Minibinder substitutions against a MIP18 family-like protein

The target was a MIP18 family-like domain-containing protein from Bacteroidota.

Target sequence: MINKDNVIEILKTVFDPEIPVNIWDLGIVYNVEITENNDIIITMTMTAPNCPISEMILDDVKASLSNLEGVNDIKINLTFDPPWSPDMMSEEAKLQLGLF

Starting binder sequence: SPSPEEREKRRAIILRAQMDYFDMLARQYKRGKLSLEEVLGFMLRQARMVNDPEITRKFIEMAEKYVEENPEDEAARRILEEYKELLAQQ

Folding the sequences together gives this model.
């Protein structure tokens, strides 16, 4: 069964290699929606608009979520509104990066 | 100031996060999205930032396995030597 907690745990395994914090704790995932048809819709951003790593991260999100039992389709809405800022990181991520 | 228990809890959190990050880098290498040089370079940068000899030793262990399996890879050997130099300074 697909639920948001399972999706979030998988998102915590995907990292930006340049800012080595998982994308959930980095604060770039803006929304997670699971439809009645078992589609997973992720609304997310990147830390910079022209990041050459963004395709790798997006592909990793899709590949990692595809392993969930019962998933129908995985759609990613990439947005830069609002733009990401370091204040969006979780307190745990700020601790890991030495941001007090 | 943080207690010894608080310092140990923080260290455990950092170590787990580092292991998860390494798992991600290894996954991208297996998928062909990152070269081995890129993976080892990201790991070295992280080892310098965290500056913890136990974490640096774990990086060395991972890099040594690869170098043993691929002895012709000069870039990996150079990066492995940078890890060893870092450990000596810590």
């Amino acid at each position: 069964m697909i639920n948001k907690d399972n999706v979030i745990e998988i998102l915590k395994t995907v990292f930006d290699p340049e800012i080595p914090v998982n994308i959930w704790d980095l604060g770039i995932v803006y929304n997670v929606e699971i439809t009645e048809n078992n589609d997973i819709i992720i609304t997310m951003t990147m830390t910079a608009p022209n990041c050459p790593i963004s395709e790798m991260i997006l592909d990793d999100v899709k590949a990692s979520l595809s392993n969930l039992e019962g998933v129908n389709d995985i759609k990613i809405n990439l947005t830069f509104d609002p733009p990401w800022s370091p204040d969006m990181m979780s307190e745990e991520a700020k601790l890991q990066l030495g941001l007090f | 100031s943080p207690s010894p228990e608080e310092r140990e809890k923080r260290r455990a959190i950092i170590l787990r996060a580092q292991m998860d990050y390494f798992d991600m880098l290894a996954r991208q290498y297996k998928r062909g999205k990152l070269s081995l040089e890129e993976v080892l370079g990201f790991m070295l940068r992280q080892a310098r930032m965290v500056n913890d000899p136990e974490i640096t030793r774990k990086f060395i262990e991972m890099a040594e396995k690869y170098v043993e399996e691929n002895p012709e890879d000069e870039a990996a050997r150079r990066i492995l030597e940078e890890y060893k130099e870092l450990l000596a300074q810590q």

All structures and binding outcomes described here came from computation, and none was measured in an experiment.

1. The starting binder served as the template for p.Lys33Tyr. Lys33, in a binder loop, lay against target Met56 and formed a salt bridge with Asp59. The substitution was predicted to improve binding, and this candidate became the template. Tyr33 rested on target Glu55, Met56 and Asp59, while binder Phe42 gained contact with target Glu18. A broad ring covering this target helix may have been worth more than the charge pair it replaced.

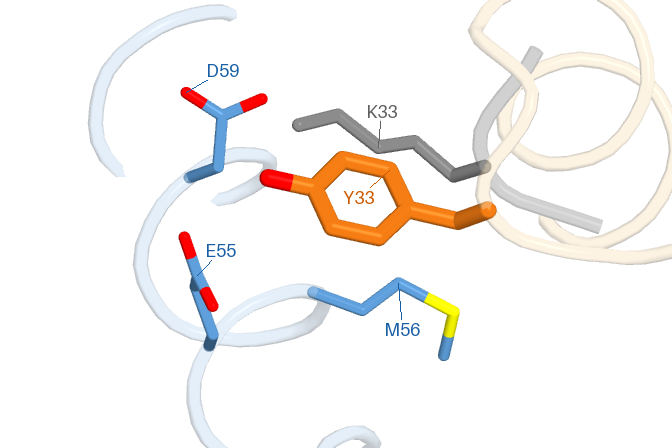
The p.Lys33Tyr site, with the old side chain in gray, the new one in orange and target Glu55, Met56 and Asp59 in blue. In every panel, a dashed line is a polar contact in that particular model; the description keeps to bonds found in a majority of the models.

2. In binder helix 1, p.Ile14Trp replaced a residue that only grazed target Leu95. The predicted effect was negative, and the template was kept. Trp14 did settle against target Gln96, so the contacts offered no clear explanation for the loss.

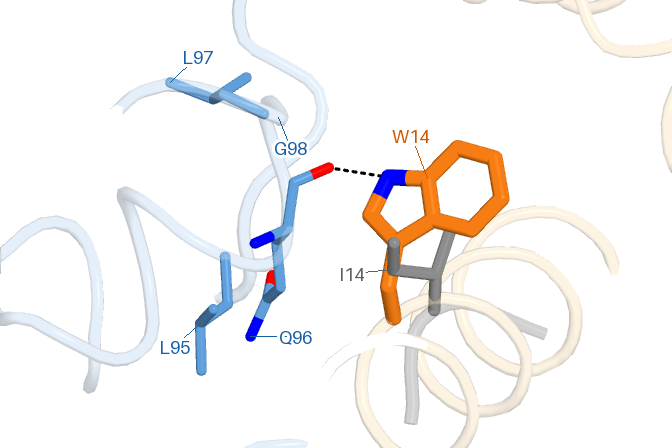
The p.Ile14Trp site with target Leu95, Gln96, Leu97 and Gly98.

3. The substitution p.Phe42Val removed a helix 2 ring that sat against target Pro17 and Glu18. It was predicted to impair binding severely and was dropped. The complex could not be modelled reliably, leaving the new contacts unknown. Valine was probably too short to reach the target loop as phenylalanine had.

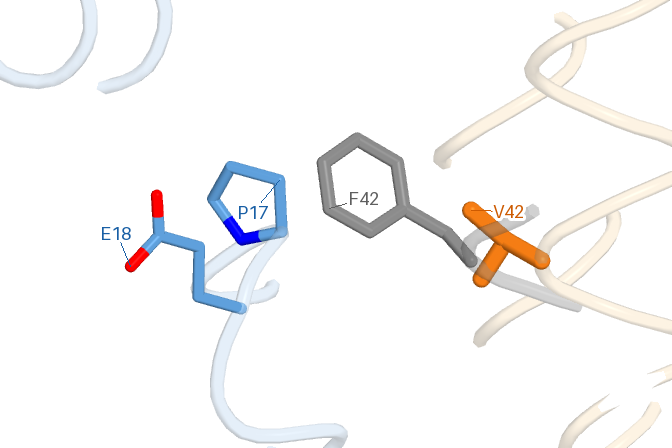
The p.Phe42Val site with target Pro17 and Glu18.

4. This candidate carried p.Ile14Val + p.Phe42Trp. In the template, Ile14 brushed target Leu95, and Phe42 met target Pro17 and Glu18. The candidate was predicted to bind more weakly and was set aside. Val14 just reached target Leu99, and Trp42 kept only Pro17. Binder Arg45 lost a salt bridge to target Glu18, while binder Arg31 gained a hydrogen bond to the target Asp59 backbone. The larger ring may have disturbed the fit around Glu18, although the two effects could not be separated.

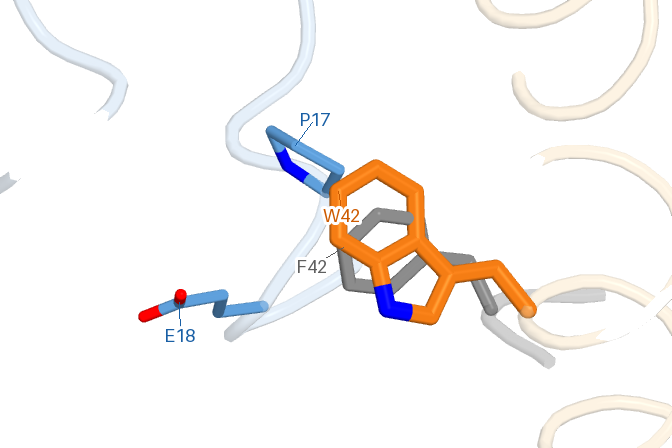
The p.Phe42Trp site with target Pro17 and Glu18.

5. With p.Tyr21Phe, a helix 1 ring lost its hydroxyl. Tyr21 had nestled against target Phe15, Pro17 and Pro20 and hydrogen-bonded to the Pro17 backbone. The substitution was predicted to boost binding greatly and entered the template. Phe21 kept the same neighbours without the hydrogen bond. Binder Met24 gained contact with target Asp60, and binder Phe42 lost contact with target Glu18. A hydroxyl must shed water to enter a nonpolar site, and here its bond probably did not repay that cost.

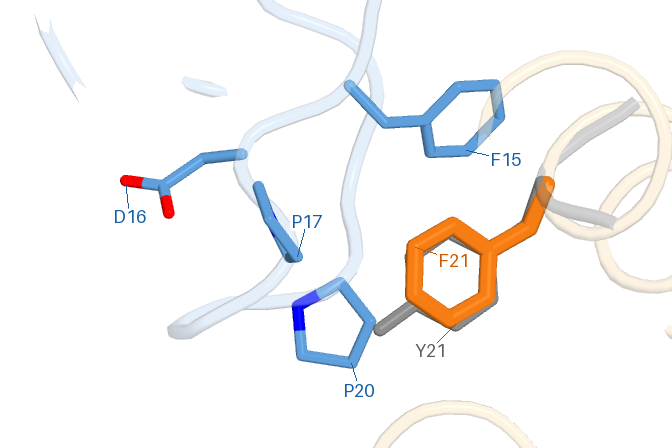
The p.Tyr21Phe site with target Phe15, Asp16, Pro17 and Pro20.

6. Next came p.Ile14Trp + p.Phe42Tyr. Binder Ile14 now skimmed target Leu95 and Gln96, and Phe42 leaned on target Pro17. The pair was predicted to diminish binding, so the template stood. Trp14 contacted target Gln96 and Gly98, while Tyr42 touched Pro17 and Glu18 and hydrogen-bonded to the latter. Binder Gln18 also bonded to the target Gln96 backbone, but Met24 lost target Asp60. Trp14 had been unfavorable alone and may have been so again, which left the effect of Tyr42 uncertain.

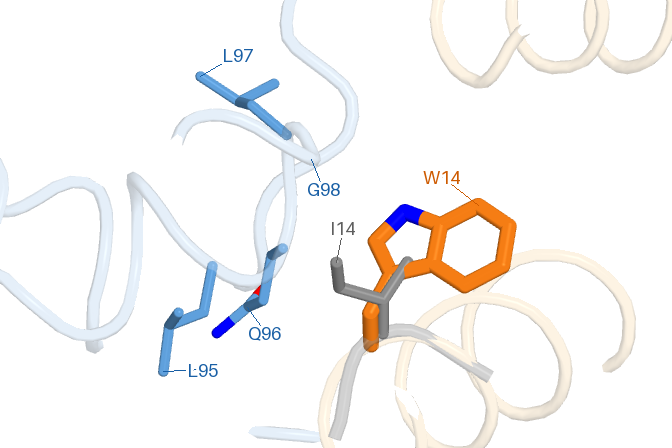
The p.Ile14Trp site beside target Leu95, Gln96, Leu97 and Gly98.

7. The substitution p.Phe21Trp enlarged the ring facing target Phe15, Pro17 and Pro20. The predicted effect was strongly negative, and Phe21 stayed. Trp21 retained those partners and added hydrogen bonding to the backbone of target Asp16 and Pro17. However, binder Met24 traded target Val14 and Asp60 for Pro17, and binder Arg45 lost its bond to the target Glu18 backbone. The bulky indole seemed to fit only by unsettling its neighbours.

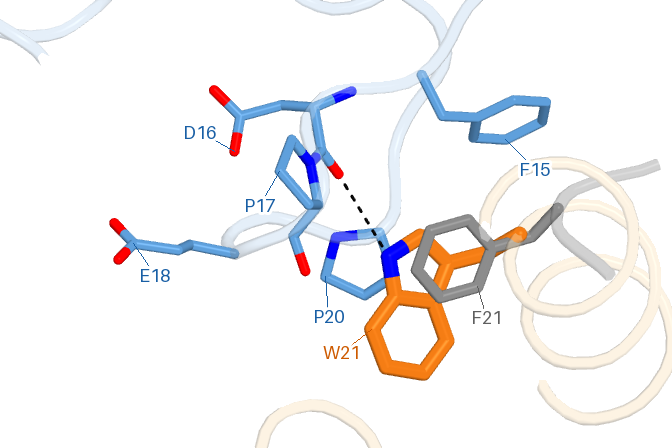
The p.Phe21Trp site with target Phe15, Asp16, Pro17, Glu18 and Pro20.

8. In helix 1, p.Met24Tyr replaced a flexible side chain touching target Val14, Phe15 and Asp60. This candidate was predicted to bind more weakly and was not kept. Tyr24 contacted target Val14, Phe15 and Met56 and hydrogen-bonded to the Phe15 backbone. As at position 21, a hydroxyl among nonpolar residues may have cost more than its bond returned.

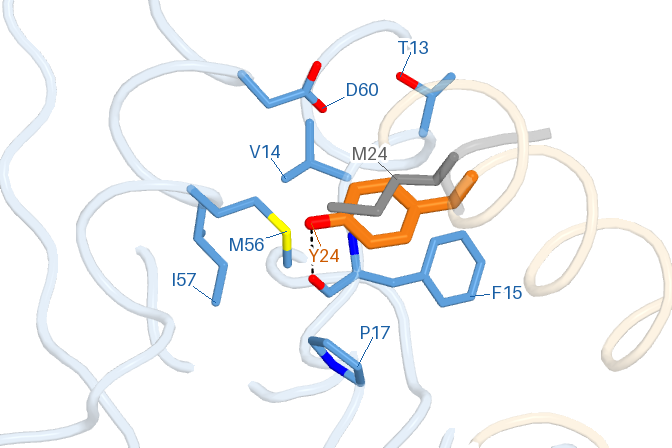
The p.Met24Tyr site with target residues including Val14, Phe15, Met56 and Asp60.

9. The pair p.Asp20Leu + p.Phe21Trp altered adjacent helix 1 residues. Both had touched target Phe15, and Phe21 also met Pro17 and Pro20. Binding was predicted to diminish sharply, and the template was retained. Leu20 stayed on target Phe15, but Trp21 no longer met Pro17, and binder Met24 again lost target Val14 and Asp60. Given its result alone, Trp21 was the likely cause, and the more hydrophobic Leu20 did not rescue it.

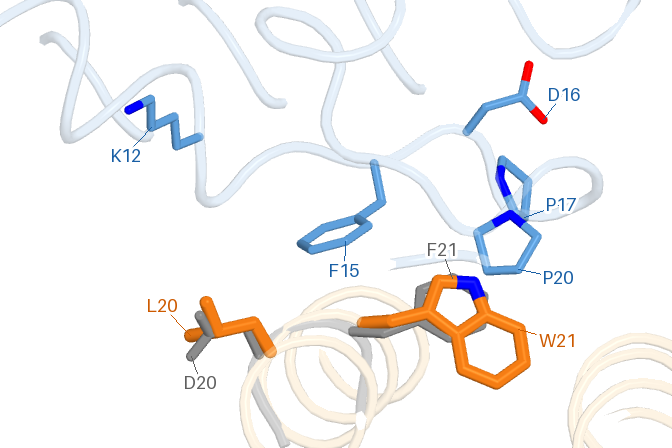
The p.Asp20Leu + p.Phe21Trp sites with target Lys12, Phe15, Asp16, Pro17 and Pro20.

10. This candidate combined p.Met24Tyr + p.Gln28Phe in helix 1. Met24 had contacted target Val14, Phe15 and Asp60, while Gln28 lay against target Met56 and Asp60 and hydrogen-bonded to the latter. The combination was predicted to impair binding heavily and was discarded. No dependable bound arrangement emerged. Tyr24 alone had done less harm, suggesting that a second ring, unable to hydrogen-bond to target Asp60, added crowding or left that carboxylate poorly satisfied.

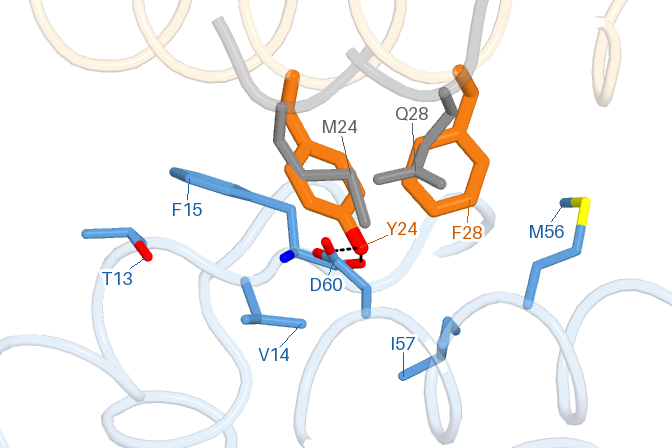
The p.Met24Tyr + p.Gln28Phe sites with target residues including Val14, Phe15, Met56 and Asp60.

11. The substitutions p.Ile13Lys + p.Tyr33Trp changed separate patches. Ile13, in helix 1, touched target Leu95, and Tyr33 covered target Met56 and Asp59, with a hydrogen bond to Asp59. The predicted effect was roughly neutral, and the template was unchanged. Lys13 formed a salt bridge with target Glu92, and Trp33 spread over target Met56, Asp59 and Asp60, while binder Met24 lost Asp60. Either both substitutions were tolerated or their effects cancelled.

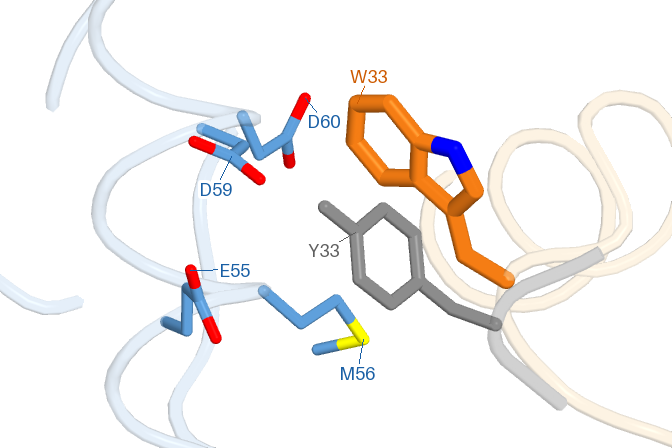
The p.Tyr33Trp site with target Glu55, Met56, Asp59 and Asp60.

12. The next candidate carried p.Ile14Asn + p.Arg45Glu. Ile14 had made glancing contact with target Leu95 and Gln96, and Arg45, in helix 2, hydrogen-bonded to the target Glu18 backbone. The candidate was predicted to bind far more weakly and was dropped. Neither new residue engaged the target consistently, and binder Arg10 lost target Leu95. Glutamate could not donate the old bond and may have been repelled by target Glu18, though Asn14 could also have contributed.

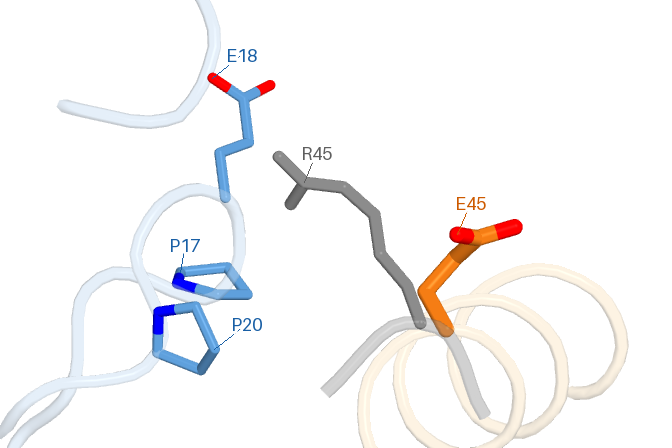
The p.Arg45Glu site with target Pro17, Glu18 and Pro20.

13. In helix 1, p.Arg27Asn shortened a side chain that hydrogen-bonded to the target Thr13 backbone and formed a salt bridge with Asp60. The predicted effect was large and negative, so Arg27 remained. The binder could not be placed on the target with confidence. Asparagine presumably lacked both the reach and the charge to link those target residues.

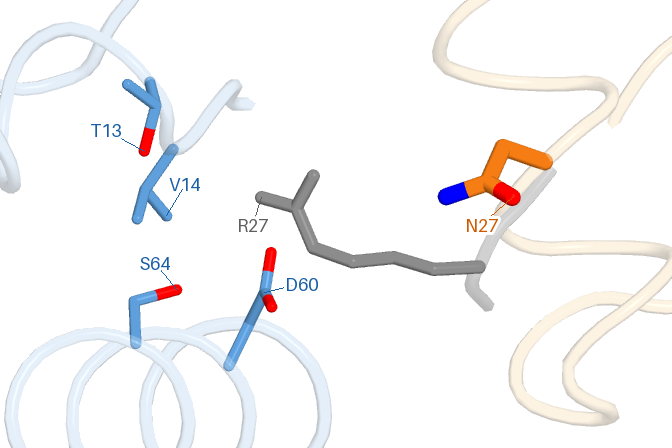
The p.Arg27Asn site with target Thr13, Val14, Asp60 and Ser64.

14. The pair p.Met24Phe + p.Gln46Arg involved helices 1 and 2. Met24 had touched target Val14, Phe15 and Asp60, and Gln46 rested on target Pro20. This candidate was predicted to bind more tightly and became the template. Phe24 sat among target Val14, Phe15, Pro17 and Met56. Arg46 kept Pro20 and added a hydrogen bond to the target Gln96 backbone. Binder Ile14 and Phe42 also closed in on target Gln96 and Glu18, respectively. A ring without a hydroxyl plausibly suited the nonpolar patch, and arginine offered extra reach, but neither substitution was tested alone.

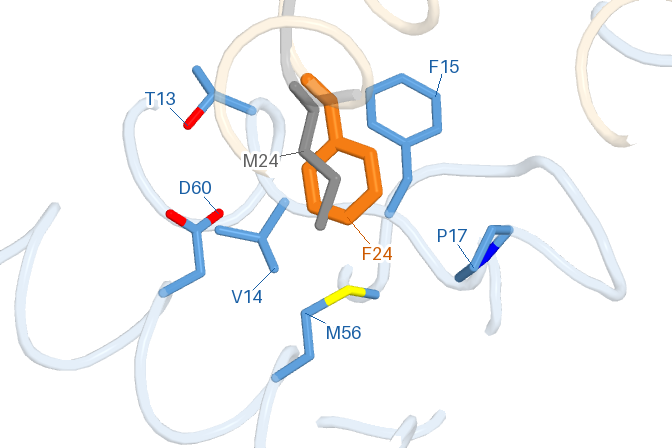
The p.Met24Phe site with target residues including Val14, Phe15, Pro17 and Met56.

15. On its own, p.Phe42Trp enlarged the helix 2 ring lying on target Pro17 and Glu18. It was predicted to diminish binding greatly and was not adopted. Trp42 kept both contacts, but binder Ile14, Phe24 and Met49 lost their packing against target Gln96, Pro17 and Leu97, respectively, while Phe24 gained Asp60. The extra bulk probably shifted the wider interface. Together with the valine result, this suggested a narrow size preference.

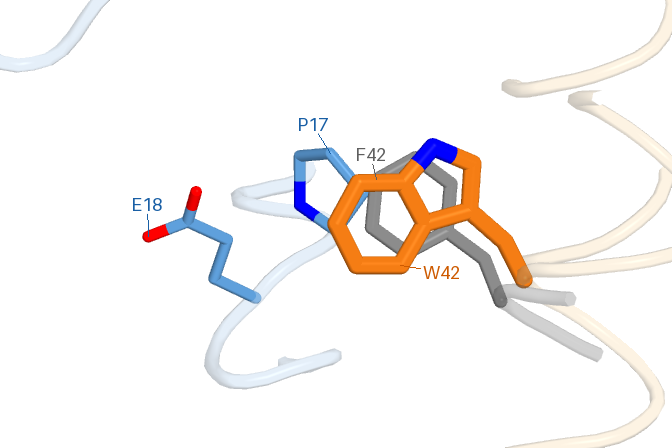
The p.Phe42Trp site beside target Pro17 and Glu18.

16. This candidate carried p.Arg27Lys + p.Gln28Ile. Arg27 had linked the target Thr13 backbone with Asp60, while Gln28 contacted target Met56 and Asp60 and hydrogen-bonded to Asp60. The pair was predicted to impair binding severely, and the template was kept. Lys27 held only the salt bridge, and Ile28 only the Met56 contact. Binder Leu34 and Met49 lost target Met56 and Leu97, respectively. Preserving the charge apparently did not make up for the missing hydrogen bonds, although each substitution's share was unknown.

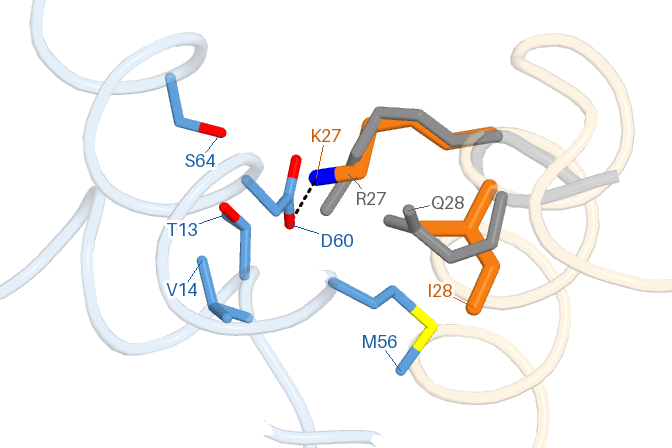
The p.Arg27Lys + p.Gln28Ile sites with target Thr13, Val14, Met56, Asp60 and Ser64.

The best design was candidate 14, carrying p.Tyr21Phe + p.Met24Phe + p.Lys33Tyr + p.Gln46Arg. It was predicted to bind far more tightly than the starting binder, and its interface was modelled with confidence.

Final binder sequence: SPSPEEREKRRAIILRAQMDFFDFLARQYKRGYLSLEEVLGFMLRRARMVNDPEITRKFIEMAEKYVEENPEDEAARRILEEYKELLAQQ

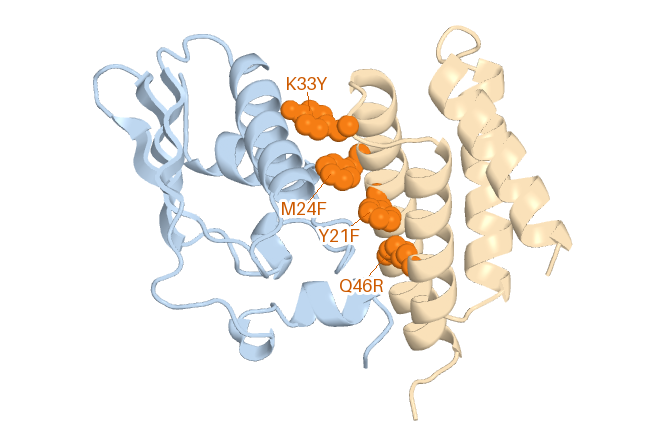
The whole final complex, with the target in pale blue, the binder in pale orange and side chains that differ from the start as orange spheres.

The predictions favored plain aromatic rings around the target loop from Val14 to Pro20: phenylalanine at binder positions 21 and 42 and, alongside Arg46, at 24. On the target helix bearing Met56, Asp59 and Asp60, they favored an aromatic residue at binder position 33, with Arg27 and Gln28 retained as polar partners for Asp60. Binder Arg31 also paired with that aspartate but was never varied. Near target Leu95 and Gln96, no candidate that replaced binder Ile14 improved on its template.

The predictions disfavored tryptophan at binder positions 14, 21 and 42, tyrosine at 21 and 24, and a short side chain at 27 or 42. Less certainly, they also disfavored an acidic residue at binder position 45, near target Glu18. Overall, closely sized nonpolar rings and preserved bonds to target Asp60 served predicted binding better than extra bulk or new hydrogen bonds to the target's Val14 to Pro20 loop.